# Substitutions in a minibinder against the acetolactate synthase 2 small subunit

Target, the acetolactate synthase 2 small subunit from Alteromonadaceae (possibly one domain of it): MQHSLTISTRQQADVLERVLRVTRHRGFLVQSMQIEQFNDQEQSGYRIELSVTSERPIEHLTNQLVKLFDVEQVQLTLLQAVASPKAAIA

Starting minibinder, 63 residues: EEEEEEEEEEGGGRLKFMEITLRVKDPKSESAKEAMRRLKRIARELSKEDPNIEVKVIAIKKN

This is the structural model for those sequences.
């Protein structure tokens, strides 16, 4: 199964490495990692888009990622490959 | 506008690919270069640990 995550972090020197290590140690295969560095006046951080595959539930990964002290938010971007915007009628 | 810093890694029998992309406003800035250096170091360590994975690291300029 393939999942996409959006991870917002504070900018720490090793946060990128730790995200990758946690992901791999939990048995998720990383297909791609896109990192955007942003700077706000007194804050800077990373926005990470991580694409992973595994047979394990994605919550096993997201629950571990939120435990990292420099991870501020983890969002699933899975499957919103909904081709039809008609979902609003339901 | 696209700026690439490319390092050729020779891998025998690549079965899987991992792509790491750093999107930065200024790829020539010191902070961007440091981030790329760290990412390339991570890629080398991953390739040593798993020879079946080819890791590609690129930097692209964002608006």
């Amino acid at each position: 199964m393939q999942h996409s995550l959006t991870i917002s972090t504070r900018q720490q020197a090793d946060v990128l490495e730790r995200v990758l290590r946690v992901t791999r140690h939990r048995g998720f295969l990383v297909q791609s990692m896109q990192i955007e560095q942003f700077n706000d006046q007194e804050q800077s951080g990373y926005r990470i888009e991580l694409s992973v595959t595994s047979e394990r539930p994605i919550e096993h990964l997201t629950n571990q990622l939120v435990k990292l002290f420099d991870v501020e938010q983890v969002q699933l971007t899975l499957l919103q490959a909904v081709a039809s915007p008609k979902a609003a009628i339901a | 506008e696209e700026e690439e810093e490319e390092e050729e890694e020779e891998g025998g029998g690549r079965l899987k690919f991992m792509e790491i992309t750093l999107r930065v406003k200024d790829p020539k800035s010191e902070s961007a270069k440091e981030a790329m250096r760290r990412l390339k170091r991570i890629a080398r360590e991953l390739s040593k640990e798993d020879p079946n994975i080819e890791v590609k690291v690129i930097a692209i300029k964002k608006n």

The site consists of a target strand, L29 to Q37, and a neighboring helical surface bearing L16, E17 and R24. The binder's first strand pairs with the target strand through backbone hydrogen bonds from E19, T21 and R23, while its second helix lies against the helical surface. All structures here are predictions, and effects on binding are computed from them rather than measured.

Each mutant is built on and compared with the reference, the best design so far, initially the starting sequence. Target residues are labeled as such; all others belong to the binder.

## K16->R/L22->K

On the first strand, K16 rests against target L29 and L22 against target I35. Predicted affinity is far lower for the mutant, and the reference stands. The binder cannot be placed reliably, so no new contacts can be read. A charge beside the hydrophobic target I35 could be costly, but the two substitutions are not separated.

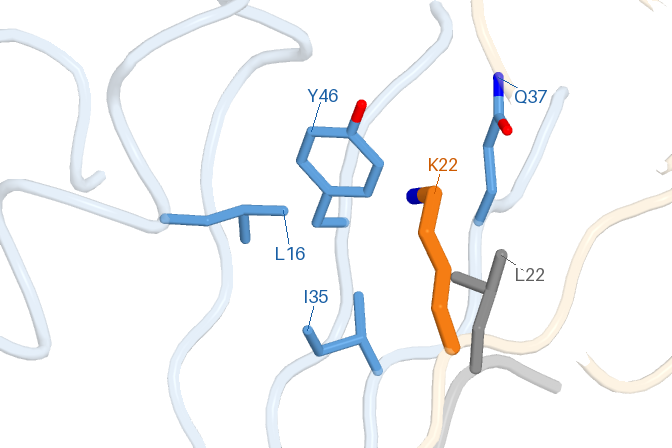
L22->K with target L16, I35, Q37 and Y46; close-ups show the old side chain in gray, the new in orange and target residues in blue. These views use one predicted model apiece and draw its polar contacts as dashes; the text counts only contacts that most of the models share.

## R23->D/E45->Q

R23 makes backbone hydrogen bonds to target I35 and Q37, and helix residue E45 sits near the similarly charged target E17. Predicted binding is reduced, so neither substitution is kept. D23 retains the backbone bonds and touches target E36, while Q45 has no stable contact. Placing an aspartate beside that glutamate may outweigh any relief of repulsion on the helix.

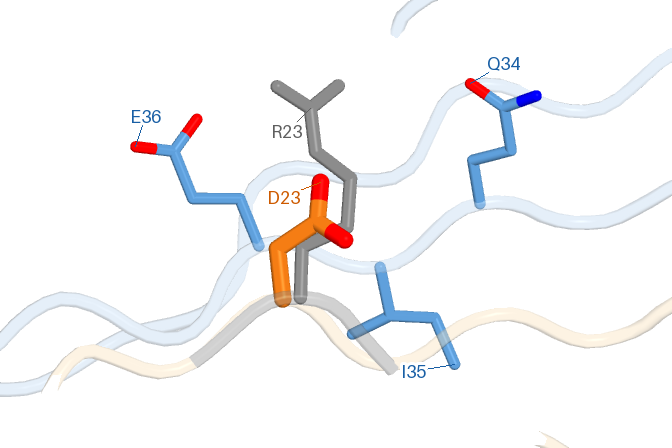
R23->D with target Q34, I35 and E36.

## M18->W/V24->Q

Along the first strand, M18 contacts target V30 and V24 grazes target Q37. The mutant scores far below the reference and is dropped. W18 reaches target L20, R24 and V30 and hydrogen-bonds to the latter's backbone, and Q24 bonds to target Q37. However, E19 loses its backbone bond to target Q31, suggesting that the added contacts come at the expense of strand pairing.

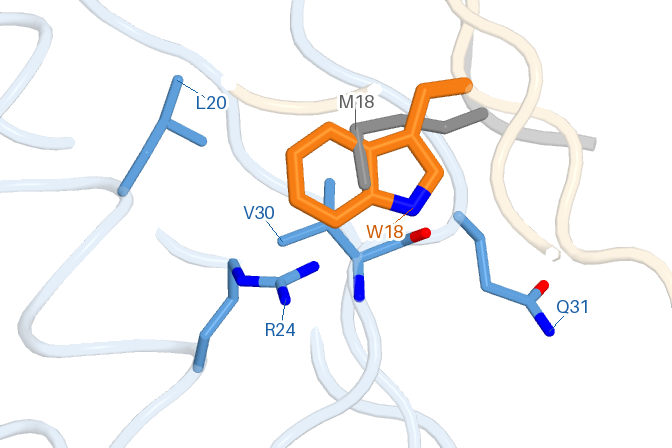
M18->W with target L20, R24, V30 and Q31.

## R23->K/R38->A

R23 pairs with the backbone of target I35 and Q37, and helix residue R38 only brushes target A13. Predicted binding is essentially unchanged, and the reference stays. K23 preserves the pairing and meets target E36; A38 remains marginal. Lysine keeps the positive charge, and the long side chain at 38 appears to contribute little here.

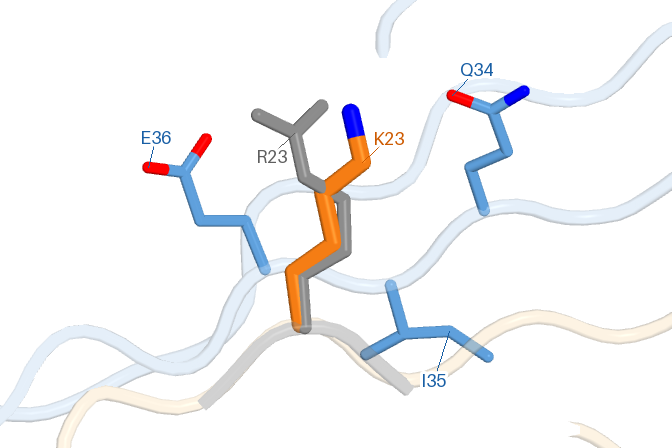
R23->K with target Q34, I35 and E36.

## L46->F/K62->R

Helix residue L46 leans on target R24. In the terminal loop, K62 forms a salt bridge with target E36 and a hydrogen bond to the target Q37 backbone. The mutant scores about level with the reference and is not adopted.

F46 additionally reaches target L20, while R62 keeps the bridge but loses the hydrogen bond. Elsewhere, E34 meets target A13, and R38 touches target D14 and bridges to target E17. Gains and losses may offset each other.

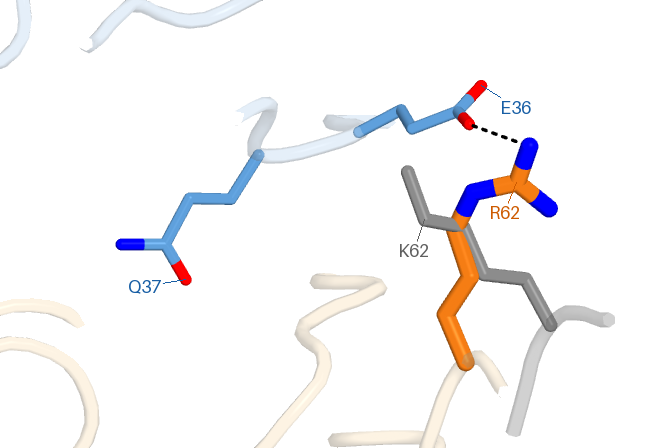
K62->R with target E36 and Q37.

## F17->L/A35->I

Strand residue F17 skims target V30 and Q31, and helix residue A35 scarcely reaches target Y46. Predicted affinity is higher, making this mutant the new reference.

L17 stays peripheral, but binder I35 now sits against target Q37 and Y46. E49 gains a salt bridge to target R21, while R23 loses its backbone bond to target Q37. Isoleucine plausibly fills space that alanine leaves open, although neither substitution is tested alone.

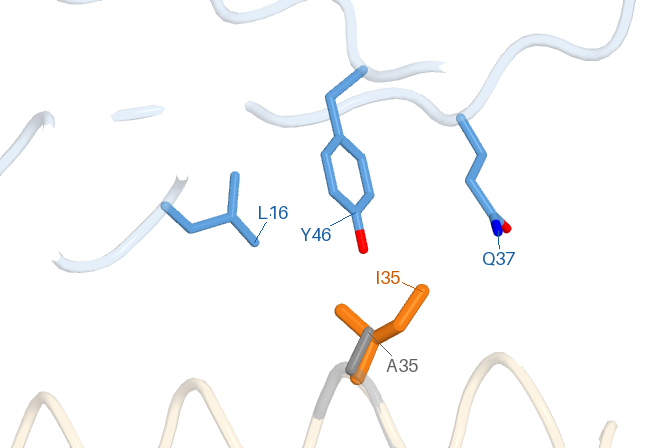
A35->I with target L16, Q37 and Y46.

## I53->M/K62->L

I53, on the second strand, lightly touches target R24 and L29; K62 has its polar links to target E36 and Q37. Predicted affinity is about the same, and the reference is retained. M53 grazes target R24, and L62 touches target E36 without either polar link. Binder I35 loses contact with target Q37, and D50 loses a salt bridge to target R24. The lysine's charge therefore seems dispensable.

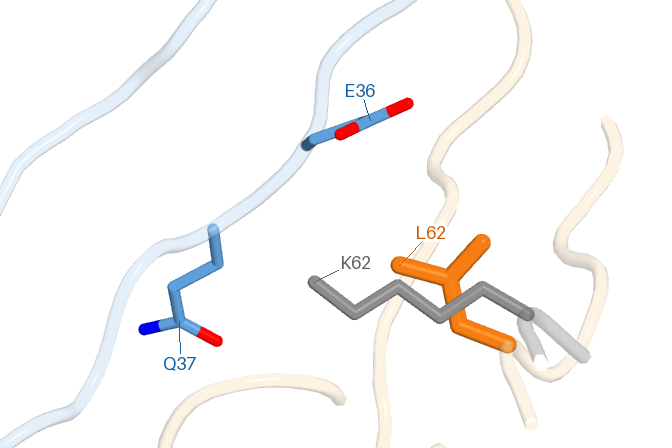
K62->L with target E36 and Q37.

## E1->S/L46->I

The N-terminal E1 has no persistent target contact, while helix residue L46 lies against target R24. The pair is predicted to boost binding, and both substitutions are carried forward.

S1 is likewise unengaged, and I46 still meets target R24. E49 switches its salt bridge from target R21 to target R24, D50 loses its own to target R24, and E45 is no longer close to target E17. A small shift of the helix may give a better arrangement of charges, though the effect cannot be assigned to either substitution.

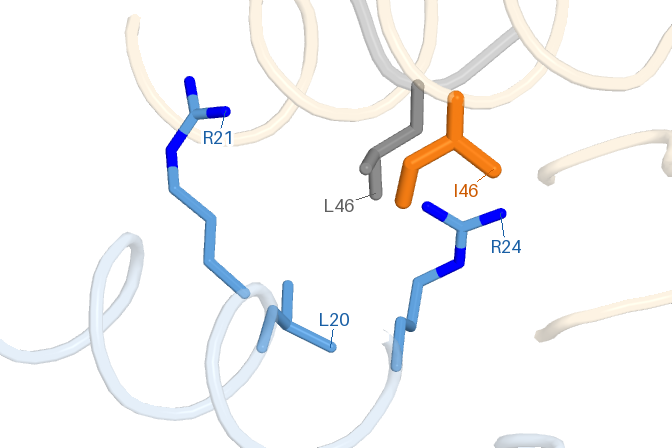
L46->I with target L20, R21 and R24.

## R23->K/I53->Q

R23 now bonds to the target I35 backbone and touches target E36, and I53 brushes target R24. Predicted binding is effectively unchanged, so the reference remains. K23 keeps the backbone bond and adds a hydrogen bond to target Q34, Q53 has no lasting contact, and E45 returns near target E17. Either both positions are tolerant or small effects cancel.

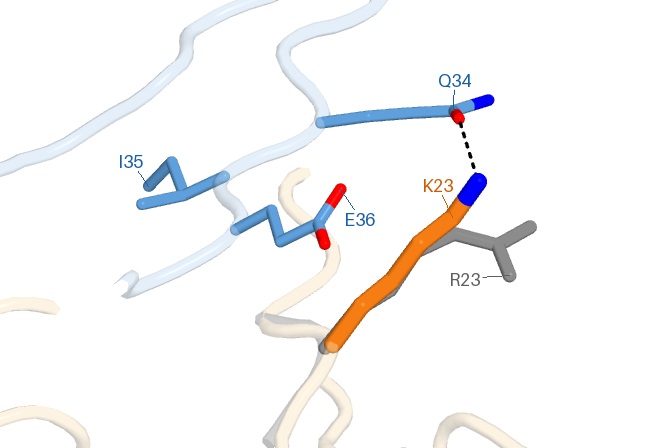
R23->K with target Q34, I35 and E36.

## L22->K/R23->H

These strand neighbors both meet target I35, L22 by its side chain and R23 by its backbone; R23 also touches target E36. The mutant is expected to reduce affinity sharply and is discarded.

H23 keeps the arginine's contacts, and K22 touches target I35 and Y46 and hydrogen-bonds to target Q37. Meanwhile, binder I35 loses target Y46 and L39 loses target L16. Both mutants containing K22 fare very poorly, consistent with a charge disrupting the hydrophobic cluster between strand, helix and target.

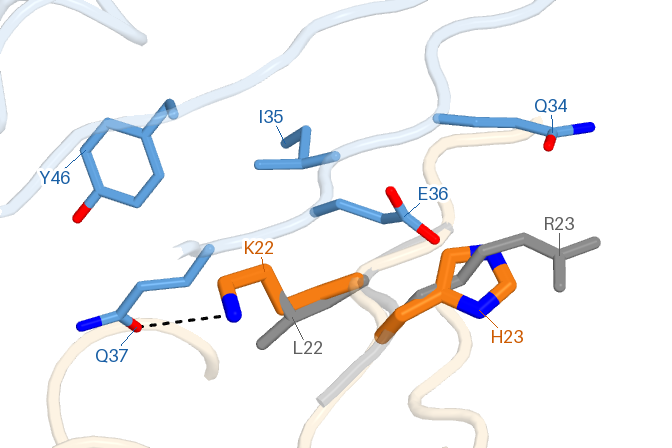
L22->K/R23->H with target Q34, I35, E36, Q37 and Y46.

## L17->D/V24->L

Both strand residues are at the margin of the interface, L17 near target Q31 and V24 near target Q37. Predicted affinity is lower, and the mutant is set aside. D17 grazes target V30 and Q31, and L24 grazes target Q37, so contacts do not explain the loss. Aspartate's low preference for strands is one possibility.

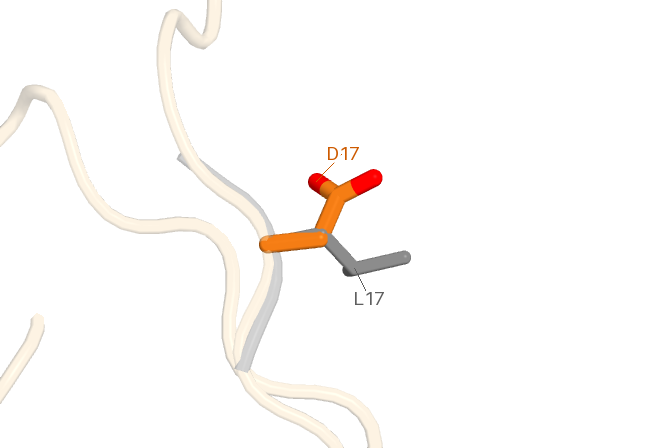
L17->D, with no target residue close enough to draw.

## R23->N/I35->Y

R23 pairs with target I35 and touches target E36; binder I35, on the helix, rests on target Y46. Predicted binding is greatly reduced, leaving the reference in place.

N23 keeps those contacts and adds hydrogen bonds to the backbone of target I35 and Q37. Y35 still meets target Y46 and bonds to the target Q12 backbone. The extra bonds give no clear account of the loss. Tyrosine may be too bulky here, or losing the positive charge beside target E36 may matter.

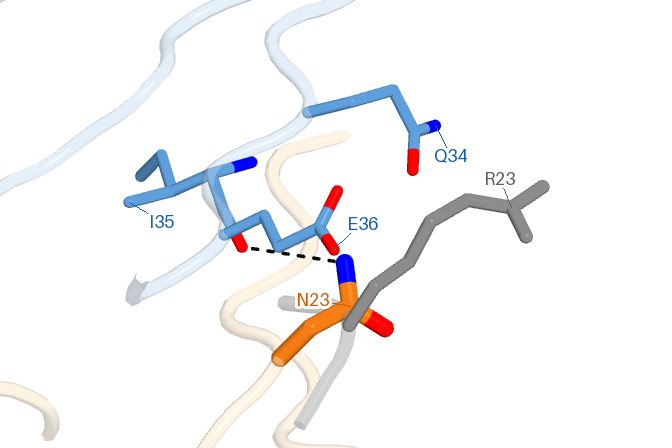
R23->N with target Q34, I35 and E36.

## L22->V/I46->V

L22 on the strand contacts target I35, and I46 on the helix contacts target R24. This mutant scores below the reference and is not kept. Each valine retains its partner, but L39 loses target L16. The shorter side chains probably fill the interface less completely, loosening the packing around them.

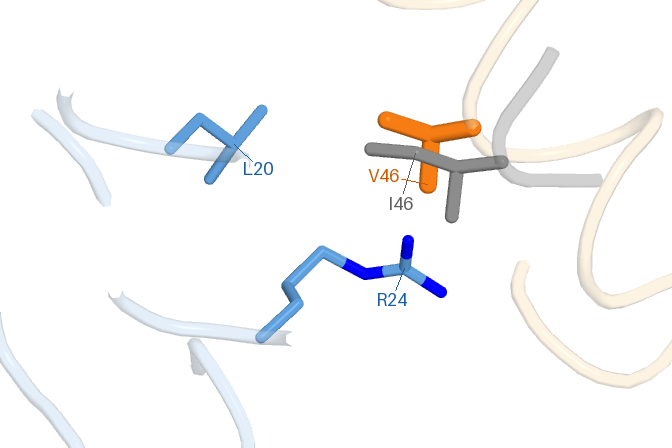
I46->V with target L20 and R24.

## E19->I/I20->T

In the middle of the first strand, E19 bonds to the backbone of target Q31 and M33, and I20 lightly touches target L20, M33 and I35. The pair is predicted to diminish binding strongly and is rejected. I19 maintains the backbone bonds and T20 contacts target M33, so the contacts offer no clear cause. Threonine may be too polar for these hydrophobic surroundings, though losing the glutamate could also contribute.

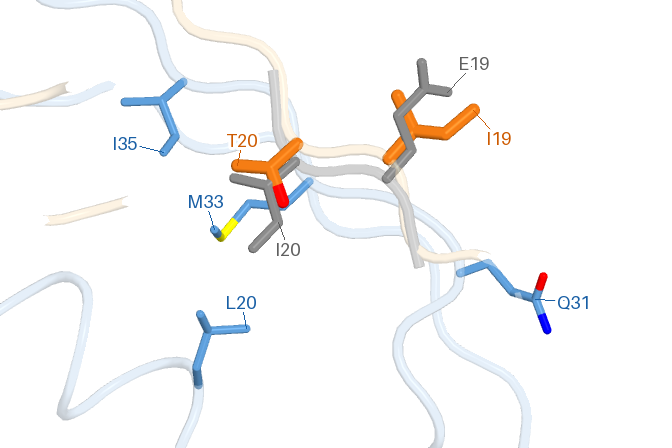
E19->I/I20->T with target L20, Q31, M33 and I35.

## L22->F/K62->H

L22 sits against target I35, while K62 only skims target E36 in this reference. Predicted affinity holds about steady, and neither substitution is taken up. F22 contacts target I35 and Q37, and H62 lies against target E36. Position 22 appears to accommodate a larger hydrophobic residue more readily than a smaller or charged one.

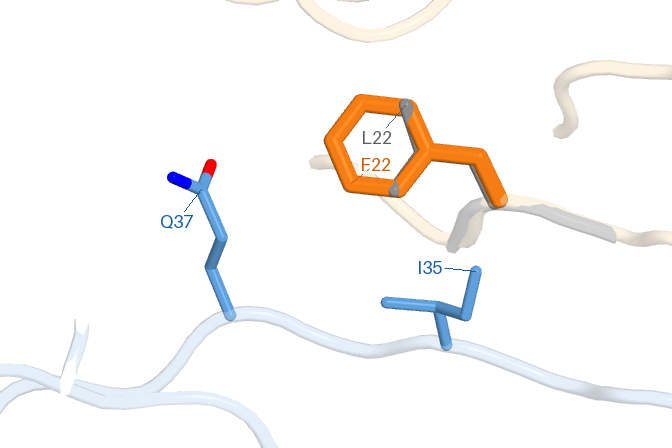
L22->F with target I35 and Q37.

## M18->R/R23->K

M18 rests on target V30; further along the strand, R23 pairs with target I35 and touches target E36. Predicted affinity is much lower, and the reference stands.

R18 contacts target V30 and Q31 and bonds to the target V30 backbone. K23 adds a backbone bond to target Q37, and I20 settles against target M33. Since R23->K appears in earlier neutral mutants, M18->R is the likelier cause, perhaps because a charged group replaces a flexible hydrophobic one.

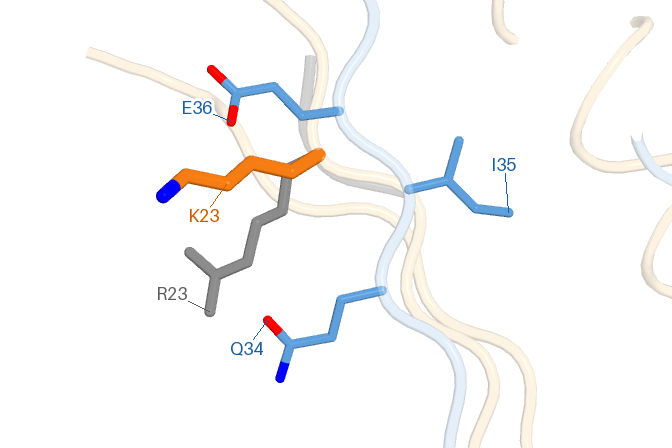
R23->K with target Q34, I35 and E36.

## R38->E/I53->Q

Helix residue R38 now hydrogen-bonds to the target A13 backbone, and second-strand residue I53 grazes target R24. Predicted binding is improved, and the mutant becomes the reference.

Q53 has no stable contact, and E38 lies near target D14, a like-charge pairing that would normally be unfavorable. However, R41 gains a salt bridge to target E17. Glutamate one helical turn away may help position that arginine. The earlier neutral mutant containing I53->Q also points toward position 38, without strictly isolating it.

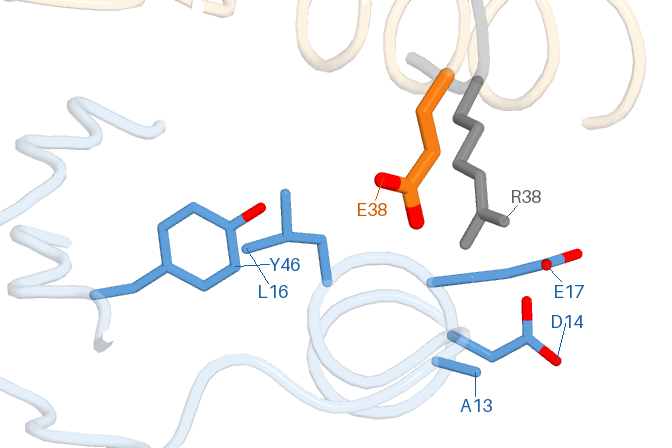
R38->E with target A13, D14, L16, E17 and Y46.

## K16->F/R23->K

On the first strand, K16 lies against target L29 and R23 pairs with target I35. The mutant scores on a par with the reference, which is kept. F16 still meets target L29, and K23 retains the pairing and touches target E36, while binder I35 loses target Q37. An aromatic ring may offer the leucine a nonpolar surface much as lysine's carbon chain does.

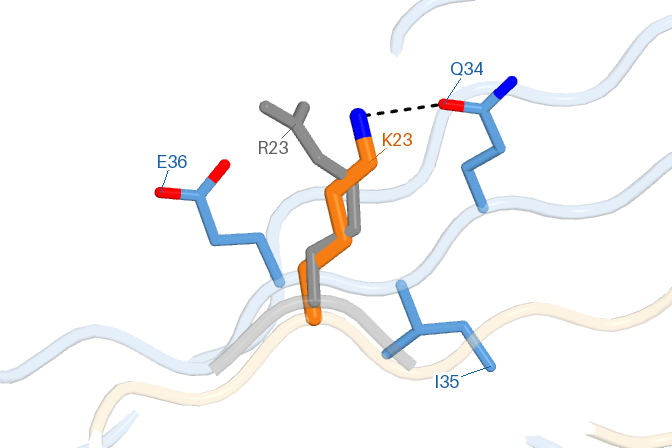
R23->K with target Q34, I35 and E36.

## R23->K/E54->V

R23 bonds to the target I35 backbone, and E54 on the second strand has no consistent target contact. Predicted binding is about unchanged, so neither substitution is carried forward. K23 preserves the bond and touches target E36, and V54 remains uninvolved. This fits a conservative exchange combined with one outside the interface.

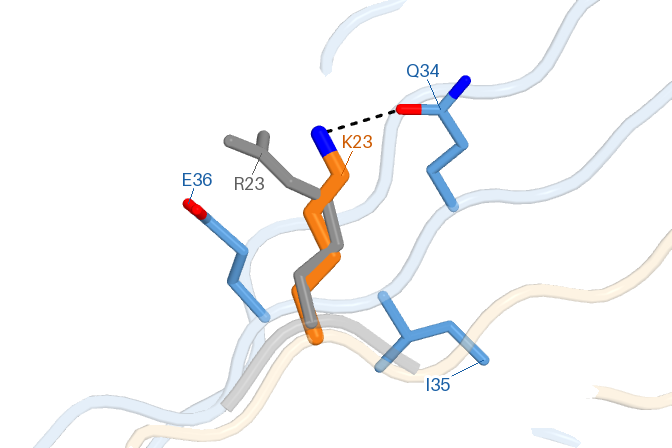
R23->K with target Q34, I35 and E36.

## The final design

The best design comes from the R38->E/I53->Q mutant and scores far above the start. In all, it carries E1->S/F17->L/A35->I/R38->E/L46->I/I53->Q.

Final sequence: SEEEEEEEEEGGGRLKLMEITLRVKDPKSESAKEIMRELKRIAREISKEDPNQEVKVIAIKKN

Its confidently predicted interface retains the strand pairing. Along the helix, S31 hydrogen-bonds to target Q37, R41 forms salt bridges with target D14 and E17, and E49 forms one with target R24.

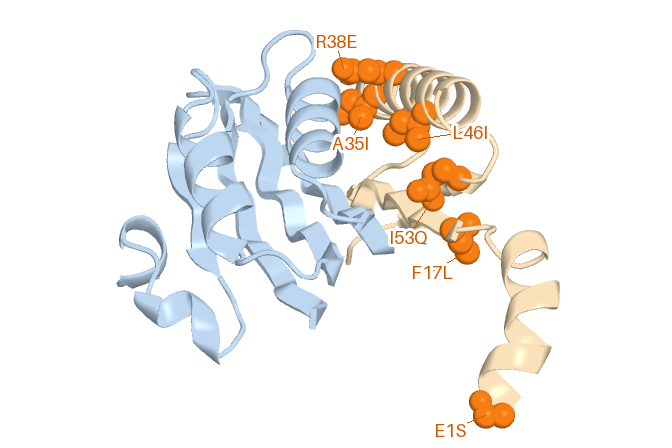
The final complex, with the target in pale blue, the binder in pale orange and side chains that differ from the start as orange spheres.

## What this target wants from a binder

The predictions favor a strand whose positions 19, 21 and 23 pair with the backbone of target Q31, M33 and I35, supported by hydrophobic side chains: methionine at 18 against target V30, isoleucine at 20, and leucine or phenylalanine at 22 against target I35. Arginine or lysine suits position 23, beside target E36.

On the helix, they favor aliphatic residues at 35 against target Q37 and Y46, at 39 and 42 against target L16, and at 46 against target R24. Charged residues flank these: R41 with E38 nearby, and E49. Positions 53, 54 and 62 appear tolerant, and 16 accepts lysine or phenylalanine.

Because substitutions come in pairs, individual preferences remain inferences. The predictions argue against lysine or valine at 22, tryptophan or arginine at 18, aspartate at 17 or 23, threonine at 20 and tyrosine at 35. Several of the mutants with large predicted losses gain hydrogen bonds, so preserving hydrophobic fit and strand pairing appears to matter more than adding polar contacts.